How does a small protein grip a surface where a greasy patch lies among charges of both signs? That is the problem posed by this site on a DUF2242 domain-containing protein from Dechloromonas. A helix and a neighboring strand present aromatic and aliphatic side chains, bordered by carboxylates and arginines, and the binder that has to fit them is a nanobody. Every structure and binding outcome here is computed, with no affinity measurement behind it.

The target sequence: MFRSRLLRLSAVATLLAVAGCSTAPAPVYRLESFEAETPFQYHSDLPPLVLCEYGKRALLSQAYEVDASVPSNIRGSKFFQPQAEQQVQLRITLTCMGTGRDTTIYANALQTRYELKAGGSSTGLSVSGLGSISVPWPTDKNSLVKVGEETIADADFYRRLFVLIENLAE

The starting nanobody: DVQLQASGGGSVQAGGSLRLSCVASQNFDASGMSGWYRQVPGSQRERVALIFDRIIYYAGSVEGRFTISRDNAKNSIYLQMNNLKPEDSAVYYCRAWIQGYYWGQGTQVTVSS

Here is the predicted structure of the unmutated complex.
Amino acid sequence: MFRSRLLRLSAVATLLAVAGCSTAPAPVYRLESFEAETPFQYHSDLPPLVLCEYGKRALLSQAYEVDASVPSNIRGSKFFQPQAEQQVQLRITLTCMGTGRDTTIYANALQTRYELKAGGSSTGLSVSGLGSISVPWPTDKNSLVKVGEETIADADFYRRLFVLIENLAE
Amino acid sequence: DVQLQASGGGSVQAGGSLRLSCVASQNFDASGMSGWYRQVPGSQRERVALIFDRIIYYAGSVEGRFTISRDNAKNSIYLQMNNLKPEDSAVYYCRAWIQGYYWGQGTQVTVSS
Repeated sequence: MFRSRLLRLSAVATLLAVAGCSTAPAPVYRLESFEAETPFQYHSDLPPLVLCEYGKRALLSQAYEVDASVPSNIRGSKFFQPQAEQQVQLRITLTCMGTGRDTTIYANALQTRYELKAGGSSTGLSVSGLGSISVPWPTDKNSLVKVGEETIADADFYRRLFVLIENLAE
Repeated sequence: DVQLQASGGGSVQAGGSLRLSCVASQNFDASGMSGWYRQVPGSQRERVALIFDRIIYYAGSVEGRFTISRDNAKNSIYLQMNNLKPEDSAVYYCRAWIQGYYWGQGTQVTVSS
């Protein structure tokens, strides 16, 4: 009786340990595949500076604030407010480079998320010999706090942008 | 050298349908767009439809009537043209990225009233 119960408990513990190991997420750098064909680029037969001019126009046409002080490196920014307590910023960088007989435009898009938090913090001052004093600071009613930032990896996001650029080029 | 062979044009009455085909001699490259263009004599070539993987564009004048598709196994791009109008009469050209942009030979589409 005792040997069979101990063996069953040992088998259960072994299975649980294996299950626990299998739930650990892989480090992000191991998920990076460095593929040759990616959605973050498209090829054009236009010269680099001409292609990026249309890239600028594409972003302007979608109400992005654009910095094109470097003509081959276009930077656009746009704010969204999906809900009253949330703000999202999209930042798009377009880079146009000659590649042999053609031009490649590369795009990188960052999504930064902000949330309105009840502003202000209560700072407790503790002074030896005088006791503790809690001084309420004036609260800012609305404080935007960055809560996340990530590269947009959705292929269709970039393909929609590139199709718009191609359409404007004619 | 890469070749694009466009076909499927012809004469049709208004309201009719045609299917254009464009066959490539090599596999399509996902890093570029494919599409159909048309040209009326004396006018600039105009974009009719683009395909970039799952993202598709149509010119406003053909939206809802034309359908672009791609068959990678057959190295082919198609344009299904329904409810054709006399204004659709033109020479139709395909364009594809295959380590460079290439144009097909034109195929005539004529739509009579």

Residues are numbered sequentially along each chain, not by an antibody scheme. In the starting model, the nanobody's CDR2 lies against the target helix, while CDR1 and CDR3 reach the strand. Each mutant is made from, and compared with, the working design, meaning the best sequence so far. All changes are in the nanobody.

Problem: What happens when tryptophan 97 in CDR3 is changed to lysine?

Solution: Predicted binding is greatly reduced. Trp97 rests against target His43 and Asp102. Lysine could in principle pair with the aspartate, but the mutant has no reliable bound arrangement, which suggests that a flexible, charged chain is a poor substitute for the broad ring. Trp97 stays.

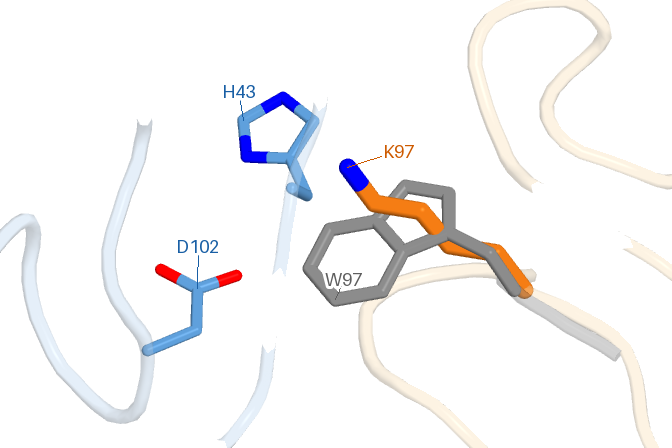
Tryptophan 97 to lysine is overlaid on the earlier pose, with the old side chain gray, the new one orange, and target His43 and Asp102 blue. Throughout, dashed lines are the polar contacts of just the one model drawn; some don't hold up in repeat predictions, and the text doesn't count them.

Problem: What about arginine 54 to lysine in CDR2, together with tyrosine 101 to valine in CDR3?

Solution: The pair sharply reduces predicted binding and is dropped. Arg54 forms a salt bridge with target Asp156, while Tyr101 lies along target His43, Ser44 and Asp45 and hydrogen-bonds to the His43 backbone. Lysine keeps the charge, whereas valine loses both ring and hydroxyl. The mutant cannot be placed with confidence, and the two effects cannot be separated.

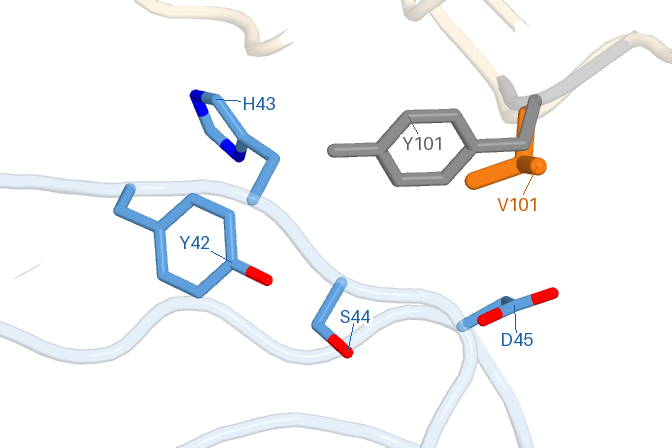
Tyrosine 101 to valine is shown beside target Tyr42, His43, Ser44 and Asp45.

Problem: How does the design respond to methionine 33 to tryptophan in CDR1?

Solution: Predicted binding is much reduced, so methionine remains. Met33 nestles between strand and helix, touching target Tyr42, Phe162, Val163 and Glu166. With tryptophan, no dependable complex emerges. A rigid double ring may be too bulky for a space that methionine can bend into.

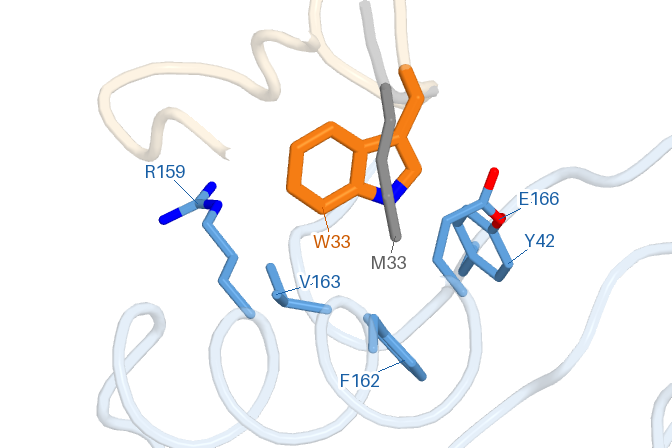
Methionine 33 to tryptophan appears among target Tyr42, Phe162, Val163 and Glu166.

Problem: What does tyrosine 101 to serine do on its own?

Solution: It strongly reduces predicted binding and is discarded. Serine retains a hydroxyl but probably cannot cover the target from His43 to Asp45 as tyrosine does, and the bound position becomes uncertain. Loss of the ring would also fit the earlier valine mutant.

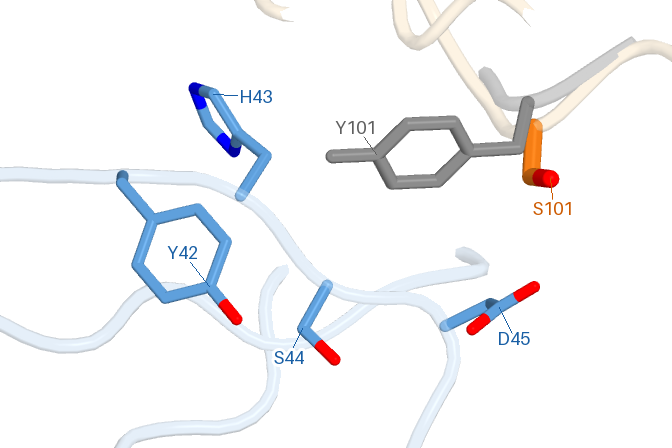
Tyrosine 101 to serine is laid onto the earlier pose beside target Tyr42 through Asp45.

Problem: What if serine 31 to asparagine in CDR1 accompanies tryptophan 97 to lysine?

Solution: Again predicted binding is greatly reduced, and neither change is kept. Ser31 makes a backbone-to-backbone hydrogen bond with target His43, the same residue that Trp97 leans on. The mutant has no well-defined position, and because the lysine already causes a large loss alone, we learn little about asparagine.

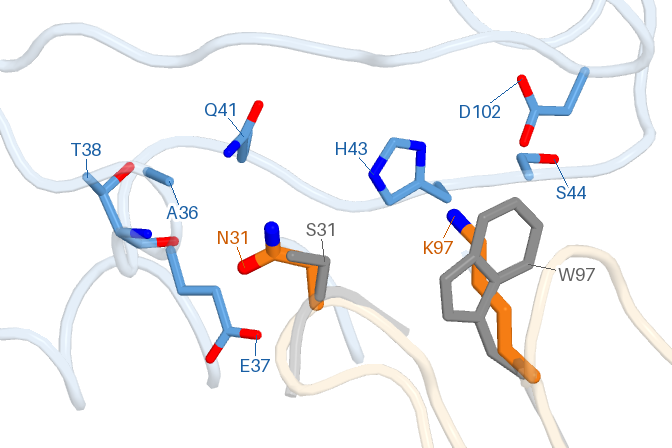
Serine 31 to asparagine and tryptophan 97 to lysine are overlaid on the earlier pose near target Glu37, Thr38, His43 and Asp102.

Problem: How do isoleucine 55 to histidine and tyrosine 102 to histidine fare together?

Solution: They leave predicted binding heavily reduced. Ile55 in CDR2 sits on the target helix against Asp156, Arg159, Arg160 and Val163, whereas the nanobody's Tyr102 in CDR3 makes no lasting contact. A polar ring may suit that helix face less than isoleucine does, but there is no trustworthy model to check. The starting sequence remains the working design.

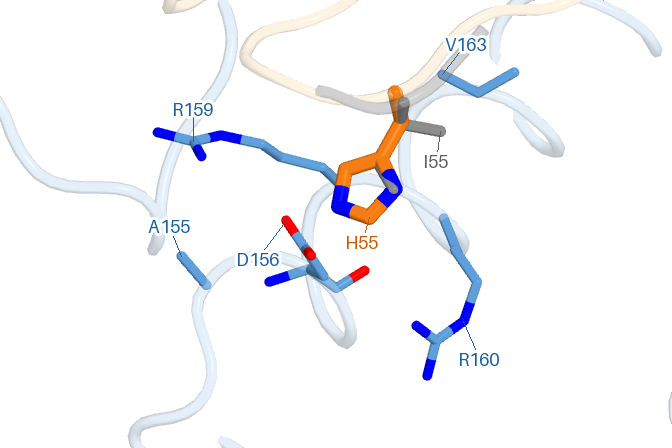
Isoleucine 55 to histidine is placed on the earlier pose with target Asp156, Arg159, Arg160 and Val163.

Problem: Within CDR2, what follows from aspartate 53 to threonine plus isoleucine 55 to methionine?

Solution: Predicted binding is reduced by a wide margin, and both are set aside. Asp53 forms a salt bridge with target Arg159 but also sits near the negative target Asp156. Threonine removes attraction and repulsion alike, while methionine replaces a compact, branched contact with a more flexible chain. The complex is too uncertain to show which matters.

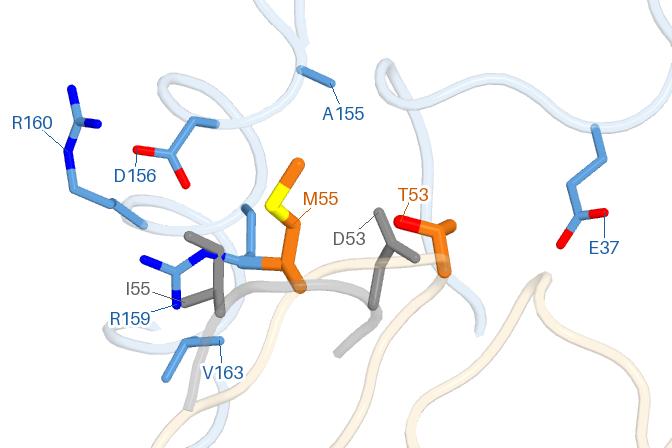
Aspartate 53 to threonine and isoleucine 55 to methionine are drawn with target Asp156, Arg159, Arg160 and Val163.

Problem: What happens with tyrosine 57 to leucine in CDR2 and glycine 100 to aspartate in CDR3?

Solution: Predicted binding is improved, and this mutant becomes the working design. Leu57 touches target Val163 and Asn167 just as tyrosine does, so that contact seems not to need a ring. Asp100 replaces a residue with no stable contact and lands near target Asp102, normally an unfavorable pairing. Elsewhere, the nanobody's Ser31 gains a hydrogen bond to the backbone of target Thr38. The local contacts do not explain the gain, and neither change can claim it alone.

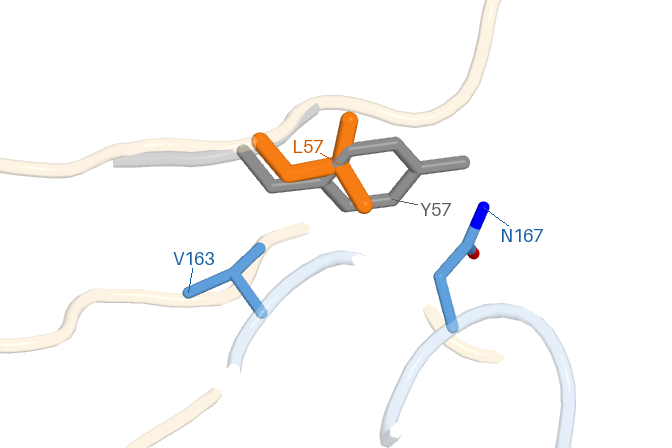
Tyrosine 57 to leucine is shown against target Val163 and Asn167.

Problem: What is the effect of serine 31 to glycine with phenylalanine 52 to isoleucine?

Solution: Predicted binding is severely reduced, and the working design stands. Ser31 now hydrogen-bonds to target Glu37 and to the backbones of Thr38 and His43. Phe52 in CDR2 covers target Tyr42, Arg159, Phe162 and Val163. Removing one side chain and shrinking the other plausibly loosens both polar and hydrophobic contacts, though the mutant's placement is unresolved.

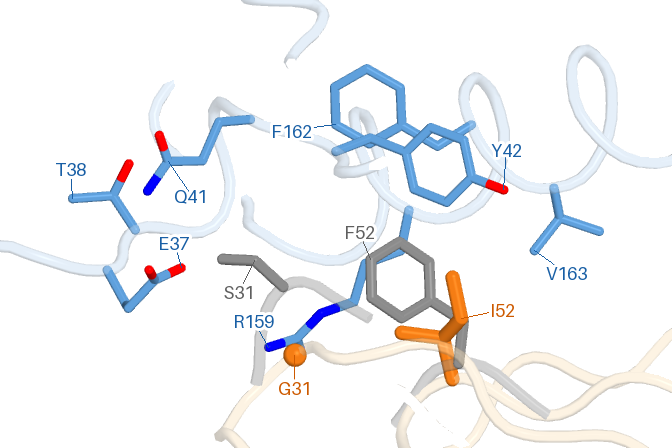
Serine 31 to glycine and phenylalanine 52 to isoleucine appear with target Glu37, Thr38, Tyr42 and Phe162.

Problem: And serine 31 to threonine, combined with leucine 57 to valine?

Solution: This greatly reduces predicted binding, so neither is retained. Both new side chains branch close to the backbone. Threonine might crowd the place where Ser31 meets target Gln41 and His43, and valine might fall short of target Val163 and Asn167. Without a credible bound structure, these remain guesses.

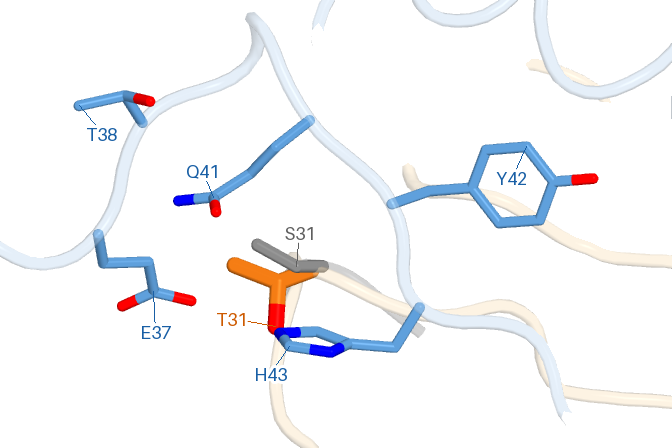
Serine 31 to threonine is shown near target Glu37, Thr38, Gln41 and His43.

Problem: In CDR3, what do aspartate 100 to glutamate and tyrosine 101 to asparagine bring?

Solution: Predicted binding is sharply reduced, and the pair is dropped. Glutamate preserves the negative charge that lies near target Asp102, while asparagine removes the ring that covers the target strand. No clear binding mode emerges. Valine, serine and asparagine at position 101 all accompany large losses, consistent with a need for tyrosine's broad surface.

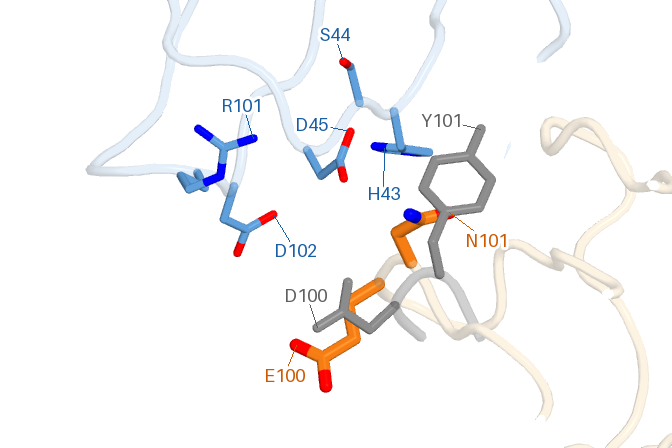
Aspartate 100 to glutamate and tyrosine 101 to asparagine are drawn with target His43, Asp45, Arg101 and Asp102.

Problem: What comes of phenylalanine 52 to tryptophan with arginine 54 to asparagine?

Solution: Predicted binding is greatly reduced, leaving the working design as it is. The larger ring may not fit where Phe52 meets target Tyr42 and Phe162, and neutral asparagine cannot keep the salt bridge to target Asp156. Either could be responsible, since the mutant's arrangement on the target is unclear.

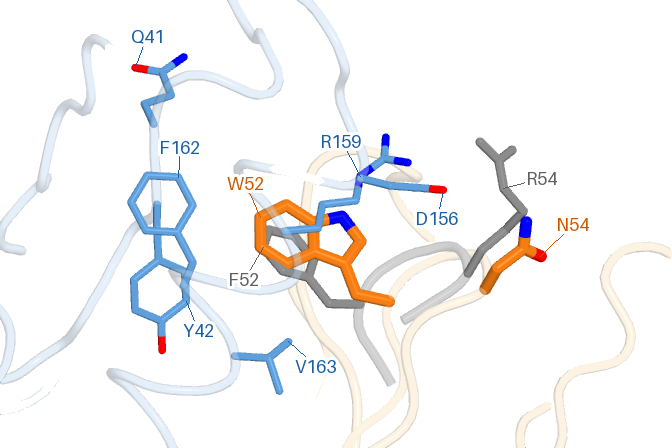
Phenylalanine 52 to tryptophan and arginine 54 to asparagine appear with target Tyr42, Asp156, Arg159 and Phe162.

Problem: How does the design respond to aspartate 29 to serine in CDR1 and glutamine 99 to histidine in CDR3?

Solution: Together they improve predicted binding, and both are carried forward. Asp29 holds a negative charge near target Glu37, whereas Ser29 hydrogen-bonds to it. The backbones of the nanobody's Ala30 and Ser31 also gain hydrogen bonds to that glutamate, and Trp97 adds contact with target Ser44, although Tyr101 loses its bond to the target His43 backbone. Position 99 only grazes target Asp102 either way. Trading repulsion for hydrogen bonding is a plausible explanation, though the serine is not tested alone.

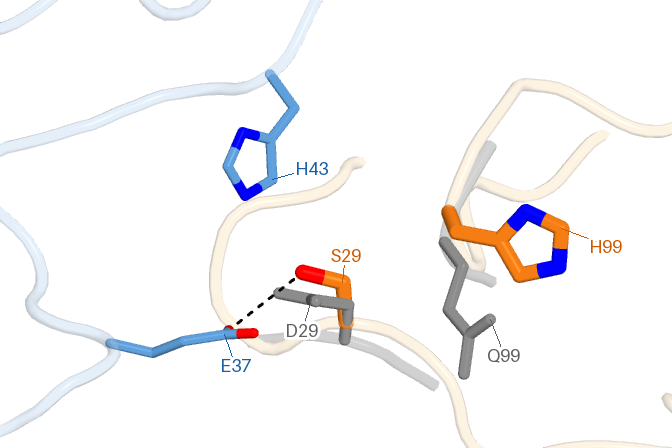
Aspartate 29 to serine and glutamine 99 to histidine are shown with target Glu37 and His43.

Problem: What about methionine 33 to alanine with isoleucine 55 to phenylalanine?

Solution: Predicted binding is strongly reduced, and neither is kept. Ala33 still touches target Tyr42 but no longer reaches Phe162, Val163 or Glu166. Phe55 stays on the helix but loses target Asp156. Elsewhere, the nanobody's Ala30 lets go of target Glu37, and contacts gained by its Arg47 and Tyr101 apparently do not compensate.

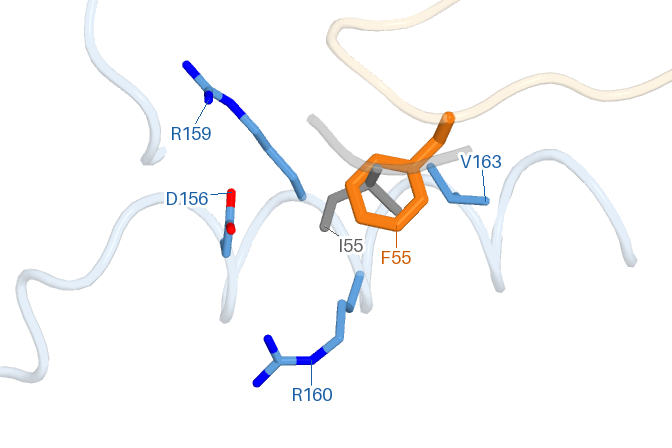
Isoleucine 55 to phenylalanine is drawn against target Asp156, Arg159, Arg160 and Val163.

Problem: How do methionine 33 to leucine and leucine 50 to phenylalanine fare?

Solution: They reduce predicted binding steeply and are discarded. Leucine puts a branch in the space Met33 fills, while phenylalanine adds bulk where Leu50 in CDR2 meets target Glu166. No convincing complex results. Both positions stay hydrophobic, so shape probably matters at one or both.

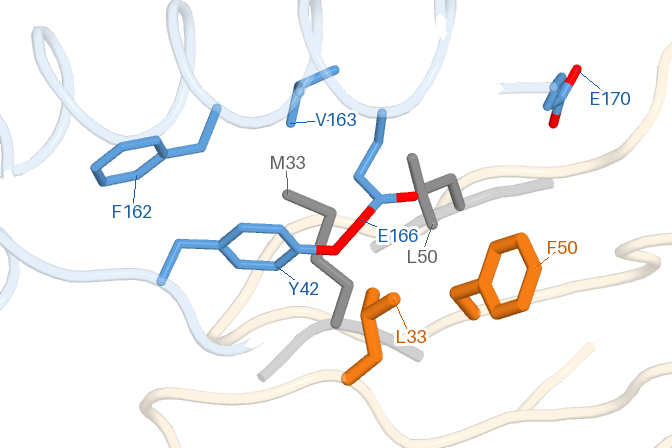
Methionine 33 to leucine and leucine 50 to phenylalanine appear near target Tyr42, Phe162, Val163 and Glu166.

Problem: What does aspartate 53 to glycine do on its own?

Solution: Predicted binding is improved, and glycine joins the working design. It gives up the salt bridge to target Arg159, which it only brushes, but also removes the negative charge near target Asp156. Relief of that repulsion, or extra backbone freedom, may outweigh the lost pair. Threonine also removes the charge, so its earlier loss may reflect its bulk or the accompanying Met55.

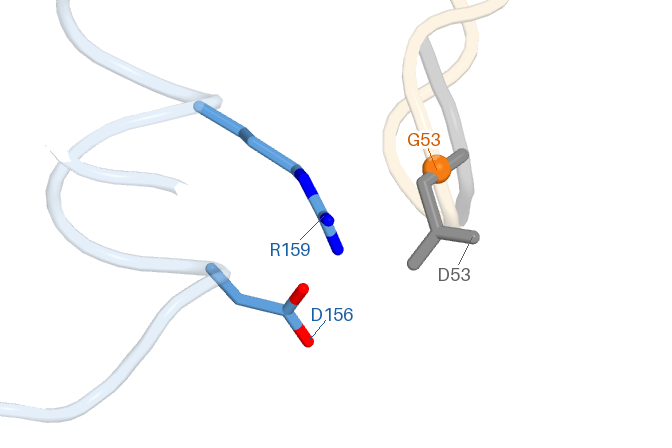
Aspartate 53 to glycine is shown with target Asp156 and Arg159.

This mutant is the best design overall, carrying Ser29, Gly53, Leu57, His99 and Asp100. Its predicted binding is greatly improved over the start, and its interface is modelled with confidence.

The final nanobody: DVQLQASGGGSVQAGGSLRLSCVASQNFSASGMSGWYRQVPGSQRERVALIFGRIILYAGSVEGRFTISRDNAKNSIYLQMNNLKPEDSAVYYCRAWIHDYYWGQGTQVTVSS

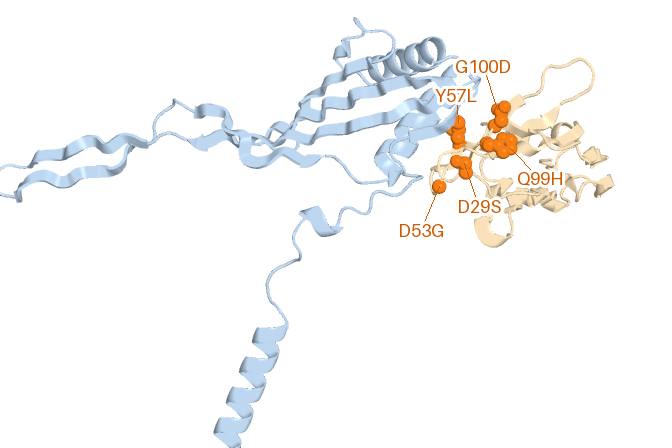
The whole final complex shows the target in pale blue and the nanobody in pale orange, with side chains that differ from the start as orange spheres.

What does this target want from a binder? The predictions favor a closely fitted hydrophobic center: flexible Met33 and aromatic Phe52 against target Tyr42, Phe162 and Val163, with aliphatic Leu50, Ile55 and Leu57 along the helix. Near target His43 and Asp45, they favor the broad rings of Trp97 and Tyr101.

Around that center, they favor small hydrogen-bonding side chains, Ser29 and Ser31, facing target Glu37, and glycine at 53. The nanobody's Arg47, Arg54 and Arg95 pair with target carboxylates, though none is tested alone. Avoid stripping the rings or reshaping the central side chains, since such mutants are predicted to bind far more weakly. Be wary of acidic residues near target Glu37 and Asp156, but judge each charge by all its neighbors: the nanobody's Asp100 lies near target Asp102, yet forms a salt bridge with target Arg101 in the final model.